The target is a KOW domain-containing protein: MKNMAIANLKDGDDCKVIGGTHAGKCGKVRDINTSKTGHITITVVQENGDRFKTLGKNVVVIPQENP

The starting binder is a nanobody: QVQLVESGGGLVQPGGSLRLSCAASGFSMATDTNYILGWFRQAPGQGLEAVAAILLDDGSIYYADSVKGRFTISRDNSKNTLYLQMNSLRAEDTAVYYCAAIEQGSLNKLYYSYYWGQGTLVTVSS

Folding the sequences together gives this model.
């Protein structure tokens, strides 16, 4: 059993969208911001160049190493 | 401290079914809504794939396109246990399946803490 902590969601991380209207999409994390209510927002940049904004809670970072 | 223990893997013929279980401790599925619970898998020589997930804050469920209609994620809060029902299994579903709990940090700063089970092997072969 492994525990792994990721301290911050970072610009350039590969992510998978698992919630919201864009669930199933993936891409690079860009434009990390905090909304006025304190929620993290990001832009996901897909391989084809398409971009969309989503909440940080809707994405997970793809681990680079096996668990 | 969060711990996850998977069970239910094994050898099954194509078209068969298996049910994976993931017993969780160190948090409450019923009340700790800052978690995402999920199943990931890793086939030989491949990276991790997110198979299915439940976002506990709103109950949203995600499935990978490759498993939609065949796999069902669920949970039993009274047992603090996550499940994956796998039906109509195919050879390409062969992988080590990992239960994961992903703790999300504060609203002002997004932290992910990943907790993984040991993995359970599913082999789909005749």
């Amino acid at each position: 059993m492994k525990n792994m902590a990721i301290a911050n969601l970072k610009d350039g991380d590969d992510c998978k969208v698992i919630g919201g209207t864009h669930a199933g999409k993936c891409g690079k994390v860009r434009d990390i911001n905090t909304s006025k209510t304190g929620h993290i927002t990001i832009t996901v940049v897909q391989e084809n160049g398409d971009r969309f904004k989503t909440l940080g809670k809707n994405v997970v970072v793809i681990p680079q190493e096996n668990p | 401290q969060v711990q996850l223990v998977e069970s239910g893997g094994g050898l099954v013929q194509p078209g068969g079914s298996l049910r994976l279980s993931c017993a969780a401790s160190g948090f409450s599925m019923a009340t700790d809504t800052n978690y995402i619970l999920g199943w990931f898998r890793q086939a030989p020589g491949q990276g991790l794939e997110a198979v299915a997930a439940i976002l506990l804050d709103d109950g949203s469920i995600y499935y990978a396109d490759s498993v939609k209609g065949r796999f069902t994620i669920s949970r039993d809060n009274s047992k603090n246990t996550l499940y994956l029902q796998m039906n109509s299994l195919r050879a390409e579903d062969t992988a080590v399946y990992y239960c994961a709990a992903i703790e999300q940090g504060s609203l002002n700063k997004l932290y992910y803490s990943y907790y993984w089970g040991q993995g359970t092997l599913v082999t789909v072969s005749s």

The nanobody's CDR3 loop lies against target N8, L9, I40 and the stretch from G56 to P63. CDR2 meets target K16, I18 and K57, while the framework reaches target N66 and P67. Numbering is sequential along each chain, with no antibody scheme. All structures and binding outcomes here are computed, not measured.

## Trial 1: K109L, Y111S, S113V

What follows for binding from K109L, Y111S and S113V? Binding is predicted to improve, making this the running best. L109 and V113 gain nonpolar packing, on target I40 and target M4 and I6 respectively, while S111 gives up tyrosine's packing on target N8. No single substitution can take the credit.

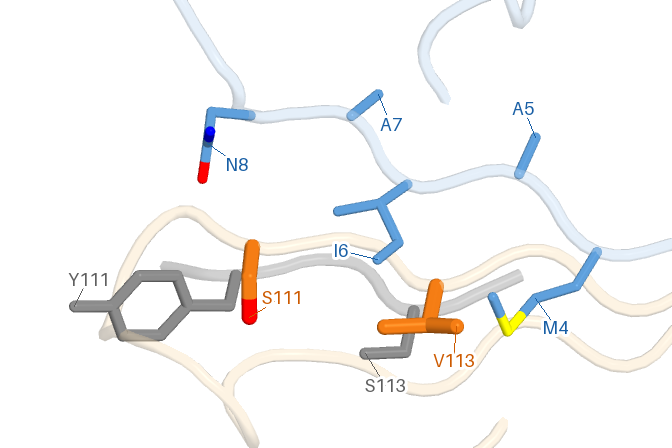
Y111S and S113V beside target M4 to N8, with old side chains gray, new ones orange and target residues blue. In every panel, a dashed line is a polar contact in that particular model; only those that persist from model to model count as bonds in the text.

## Trial 2: E103D

How would you describe the impact of E103D? Strongly positive, the prediction says, and it joins the running best. Neither acid holds a lasting target contact, so direct contacts do not explain the gain. The shorter side chain may reshape CDR3, since binder L107 shifts from target I6 to I40 and G56.

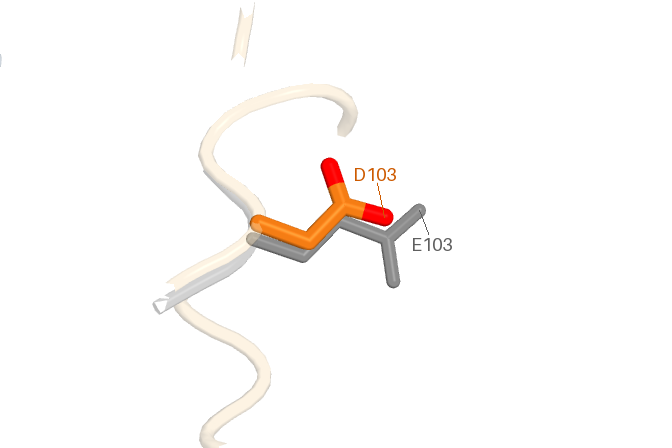
E103D, with no target residue near enough to draw.

## Trial 3: Y62F, Y112W, Y114W

If you introduce Y62F, Y112W and Y114W, does binding go down? No, predicted binding holds steady, and the running best stays. F62 still rests on target K16 and I18. The tryptophans lose the tyrosines' hydrogen bonds to the backbone of target G56, V59 and V61, but new packing around target V60 may compensate.

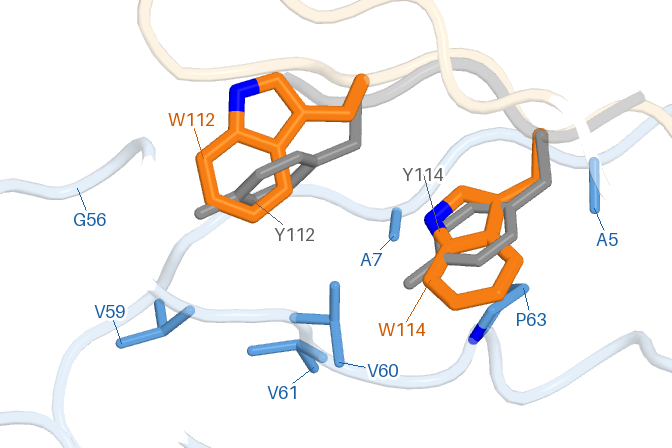
Y114W and Y112W near target A5, A7, G56, V60 and P63.

## Trial 4: Y112F, V113W

What do Y112F and V113W do to affinity? They sharply lower its predicted value. Lacking a hydroxyl, F112 loses the bonds to the backbone of target G56 and V59. W113 keeps target M4 and adds I6. Either the lost bonds or the added bulk could be responsible.

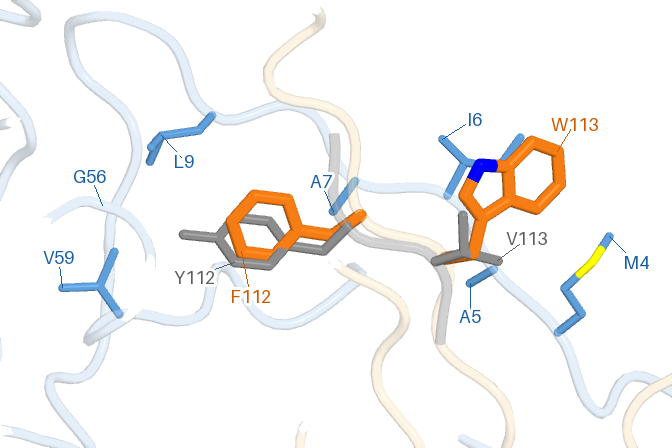
Y112F and V113W near target M4, I6, L9, G56 and V59.

## Trial 5: Q104L

Does Q104L help or harm? It greatly harms modelled binding. Glutamine lies against target K57 and hydrogen-bonds to its backbone, whereas leucine only grazes it. Binder L107 also leaves target I40 and G56, suggesting that the loop, as it stands, accommodates leucine poorly.

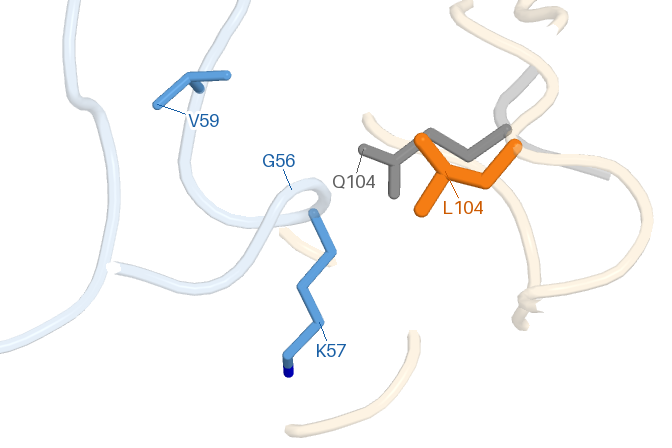
Q104L beside target G56, K57 and V59.

## Trial 6: Q104H, Y112V

What is the consequence of Q104H with Y112V? Much weaker predicted binding. H104 touches target K57 without glutamine's hydrogen bond. V112 keeps its backbone pairing with target A7 but loses tyrosine's packing and side-chain bonds, probably being too short to fill that space.

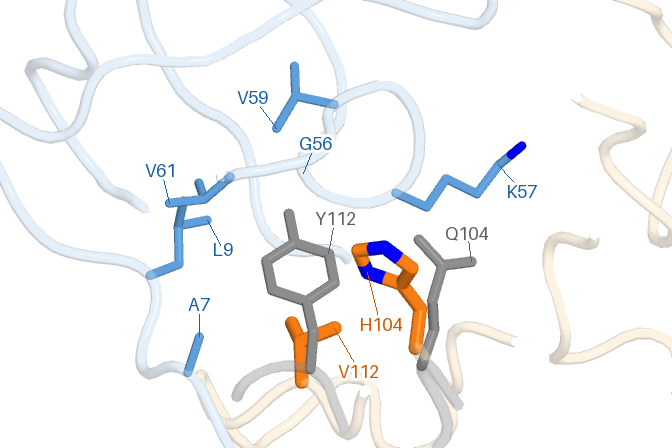
Y112V and Q104H near target A7, L9, G56 and K57.

## Trial 7: Q104L, S111D

How would you rate the effect of Q104L with S111D? Strongly negative, by prediction. L104 loses hold of target K57, and D111 lacks the hydrogen bond that serine makes to target N8. Q104L already fares poorly alone, so aspartate's share is unclear.

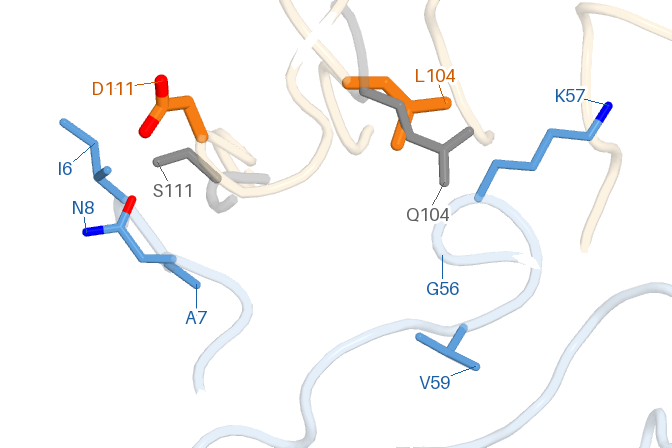
Q104L and S111D near target A7, N8 and K57.

## Trial 8: Q104L, G105A

Does binding drop with Q104L and G105A? No, it is predicted to rise, and both enter the running best. L104 lacks glutamine's hydrogen bond but now lies against target K57. Position 105 has no stable target contact before or after, yet alanine is the only difference from trial 5. Being less flexible than glycine, it may steady a loop shape that suits leucine.

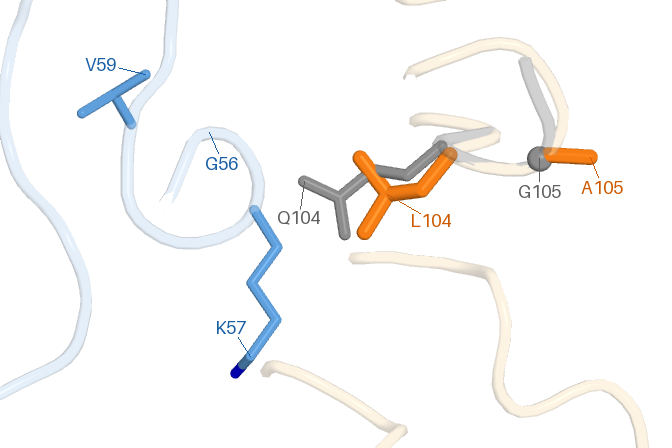
Q104L and G105A beside target G56, K57 and V59.

## Trial 9: L107Y, Y112R

What happens to affinity with L107Y and Y112R? It is predicted to fall steeply. Y107 retains target K57 but loses leucine's contacts with target I40 and G56. R112 hydrogen-bonds to the target backbone yet no longer packs against target A7, L9 and V61, hinting that polar bonds alone are insufficient here.

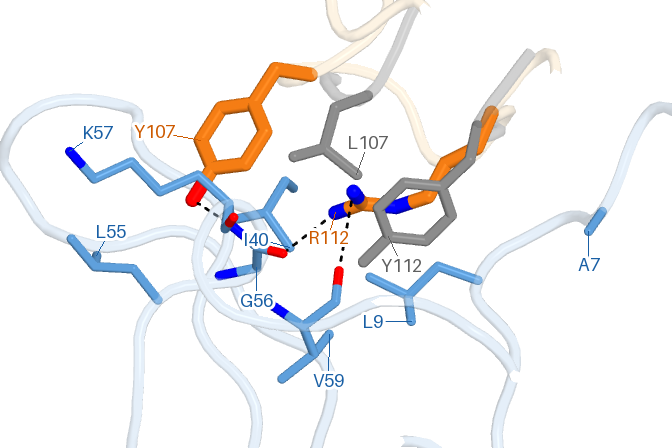
Y112R and L107Y near target A7, L9, I40, G56 and K57.

## Trial 10: Y112M, Y115S

Do Y112M and Y115S help or harm? They harm predicted binding. M112 keeps only the backbone pairing with target A7, and the small S115 merely brushes target M4, where tyrosine rested. Losing either ring could account for the decline.

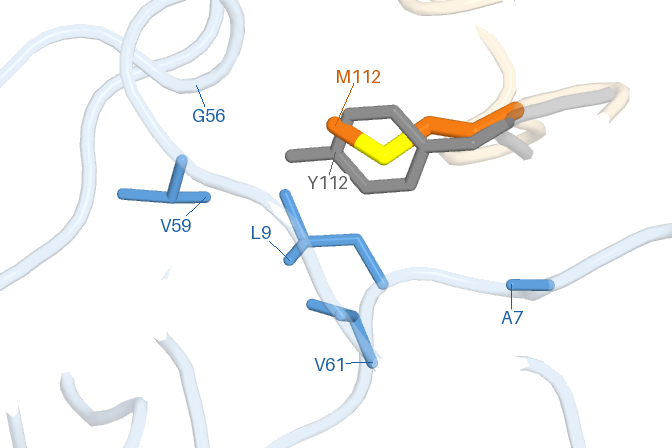
Y112M near target A7, L9, G56 and V61.

## Trial 11: L107F, Y114V, Y115F

What do L107F, Y114V and Y115F mean for binding? A large predicted reduction. F107 adds target L9 to leucine's contacts, and F115 stays on target M4. V114 loses packing on target A7 and P63 and the bond to target V61, making it the likeliest cause, though it is not tested alone.

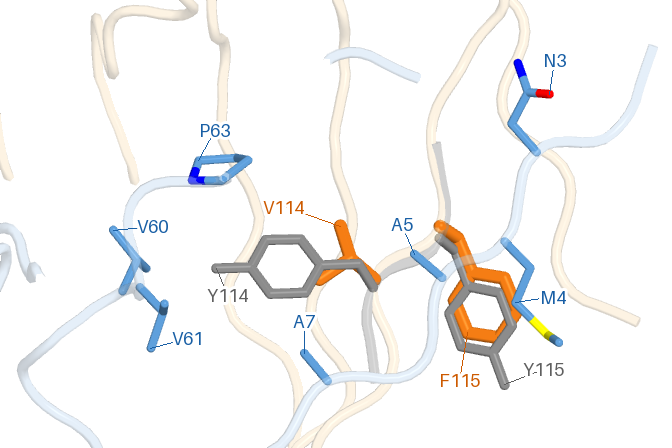
Y114V and Y115F near target M4, A7, V61 and P63.

## Trial 12: L104Y

How would you judge the impact of L104Y? Negative, in the model. Both side chains lie against target K57, but binder D58 loses its salt bridge to that lysine. The larger ring may disturb the charge pairing.

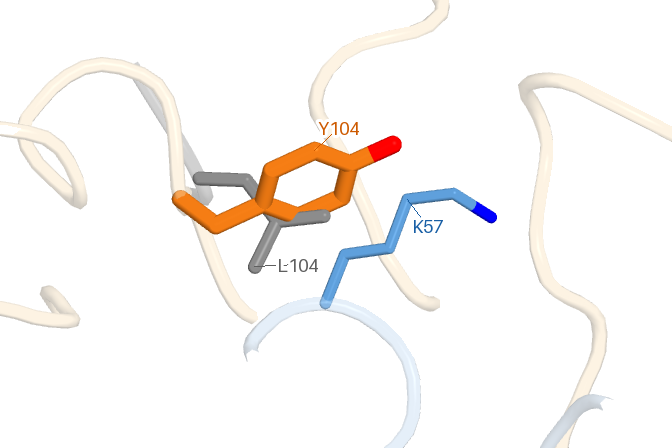
L104Y beside target K57.

## Trial 13: L109P

If you introduce L109P, does binding go down? Yes, predicted binding drops sharply. L109 has no persistent target contact, and the proline variant cannot be placed reliably on the target. Proline restricts the backbone and might distort neighbouring L110, which pairs with target L9.

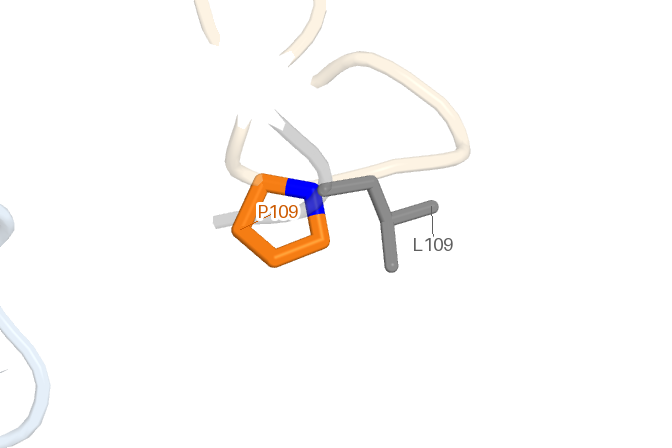
L109P, with no target residue close enough to show.

## Trial 14: Y62H, N108P, Y112F

What do Y62H, N108P and Y112F do to affinity? They greatly lower it in the prediction. H62 keeps target I18, and position 108 remains at the interface's edge, though proline could strain the loop. F112 retains packing on target L9 but loses it on target A7 and V61, along with the bond to target G56.

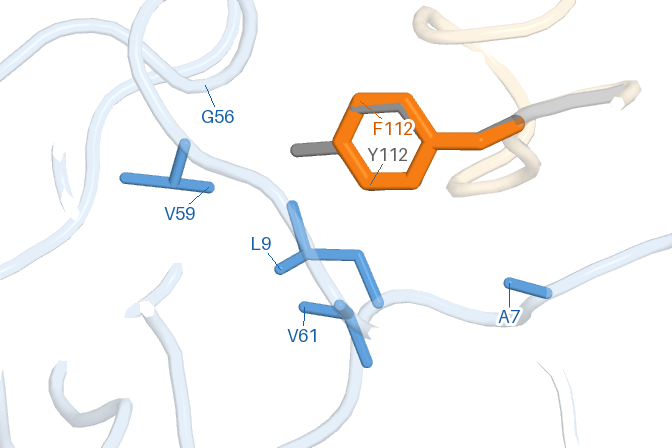
Y112F near target A7, L9, G56 and V61.

## Trial 15: I36Y, D58Y, Y114F

Are I36Y, D58Y and Y114F helpful or harmful? Very harmful to computed binding. Y36 keeps target I18 and adds a bond to the backbone of target K57, but Y58 replaces a salt bridge to that lysine with packing. F114 loses the hydroxyl's bond to target V61. The polar losses may outweigh the gain.

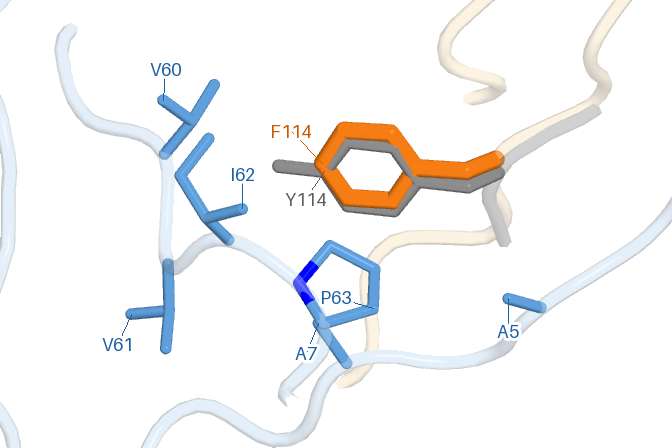
Y114F near target A5, A7, V61 and P63.

## Trial 16: S111G

What follows from S111G? Greatly reduced predicted binding. Serine hydrogen-bonds to target N8, while glycine hardly meets it. The missing bond and a looser backbone could both contribute.

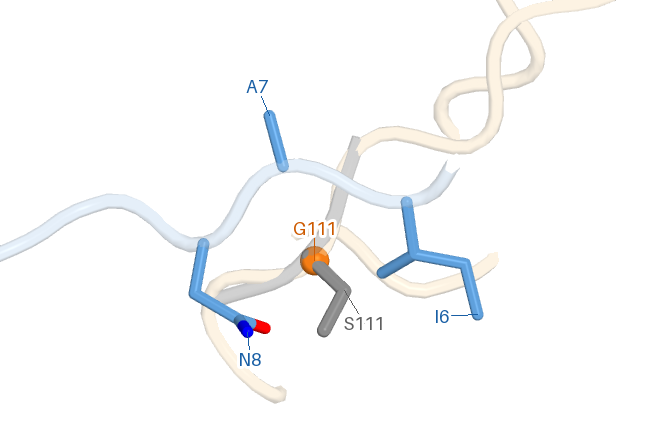
S111G beside target I6, A7 and N8.

## Trial 17: Y62L

How would you describe the effect of Y62L? Negative, as modelled. Leucine keeps target I18 and adds K16, so its own contacts do not explain the result. The cost may lie elsewhere, as binder L48 loses packing on target I62 and N66, and binder D57 on target K57.

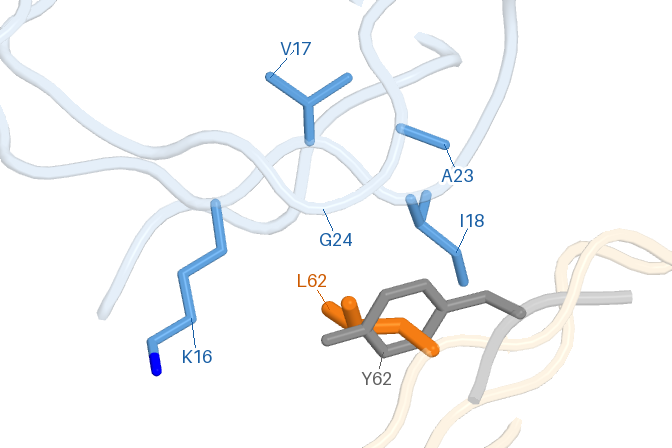
Y62L near target K16, V17 and I18.

## Trial 18: A53Y, L107I, Y114I

Does binding fall with A53Y, L107I and Y114I? Yes, by a wide predicted margin. Y53 reaches target K16 and I62, which alanine does not. However, I107 loses target I40 and G56, and I114 loses target A7 and the bond to target V61. These CDR3 losses may dominate.

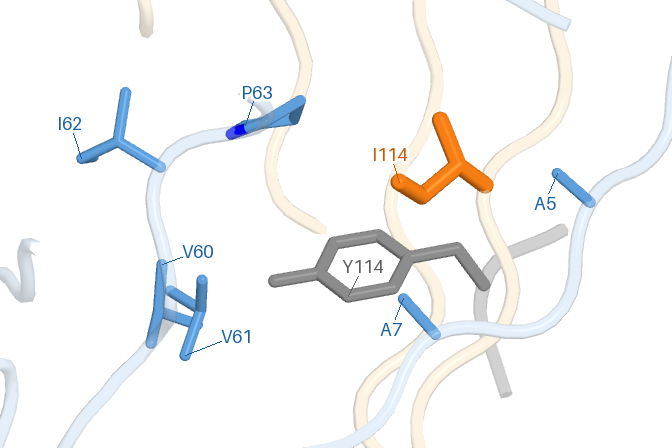
Y114I near target A5, A7, V61 and P63.

## What the predictions favor

The best design comes from trial 8 and is predicted to bind far better than the start. It carries E103D, Q104L, G105A, K109L, Y111S and S113V: QVQLVESGGGLVQPGGSLRLSCAASGFSMATDTNYILGWFRQAPGQGLEAVAAILLDDGSIYYADSVKGRFTISRDNSKNTLYLQMNSLRAEDTAVYYCAAIDLASLNLLSYVYYWGQGTLVTVSS

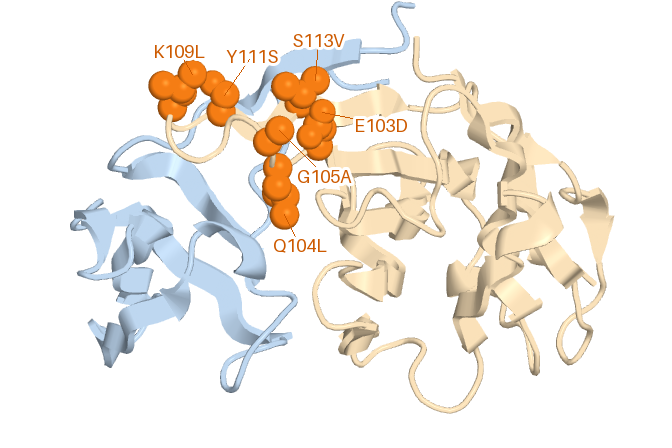
The final complex, with the target pale blue, the binder pale orange and the substituted side chains as orange spheres.

The predictions favor a binder whose L110, Y112, Y114 and W116 pair backbone to backbone with target L9, A7, A5 and N3. Tyrosine suits binder positions 112 and 114, combining ring packing with hydrogen bonds to the target backbone. Tryptophan appears tolerated, but every variant with another residue there fares worse, always alongside other substitutions.

Elsewhere on the binder, they favor serine at 111 for target N8, leucine at 107 for target I40 and G56, hydrophobic side chains at 113 and 115 for target M4, and tyrosine at 62 for target I18. Target K57 is best met by acidic D57 and D58 together with L104, provided A105 accompanies it. The short acid at binder position 103 is also preferred. They argue against proline at 109, glycine at 111 and tyrosine at 104.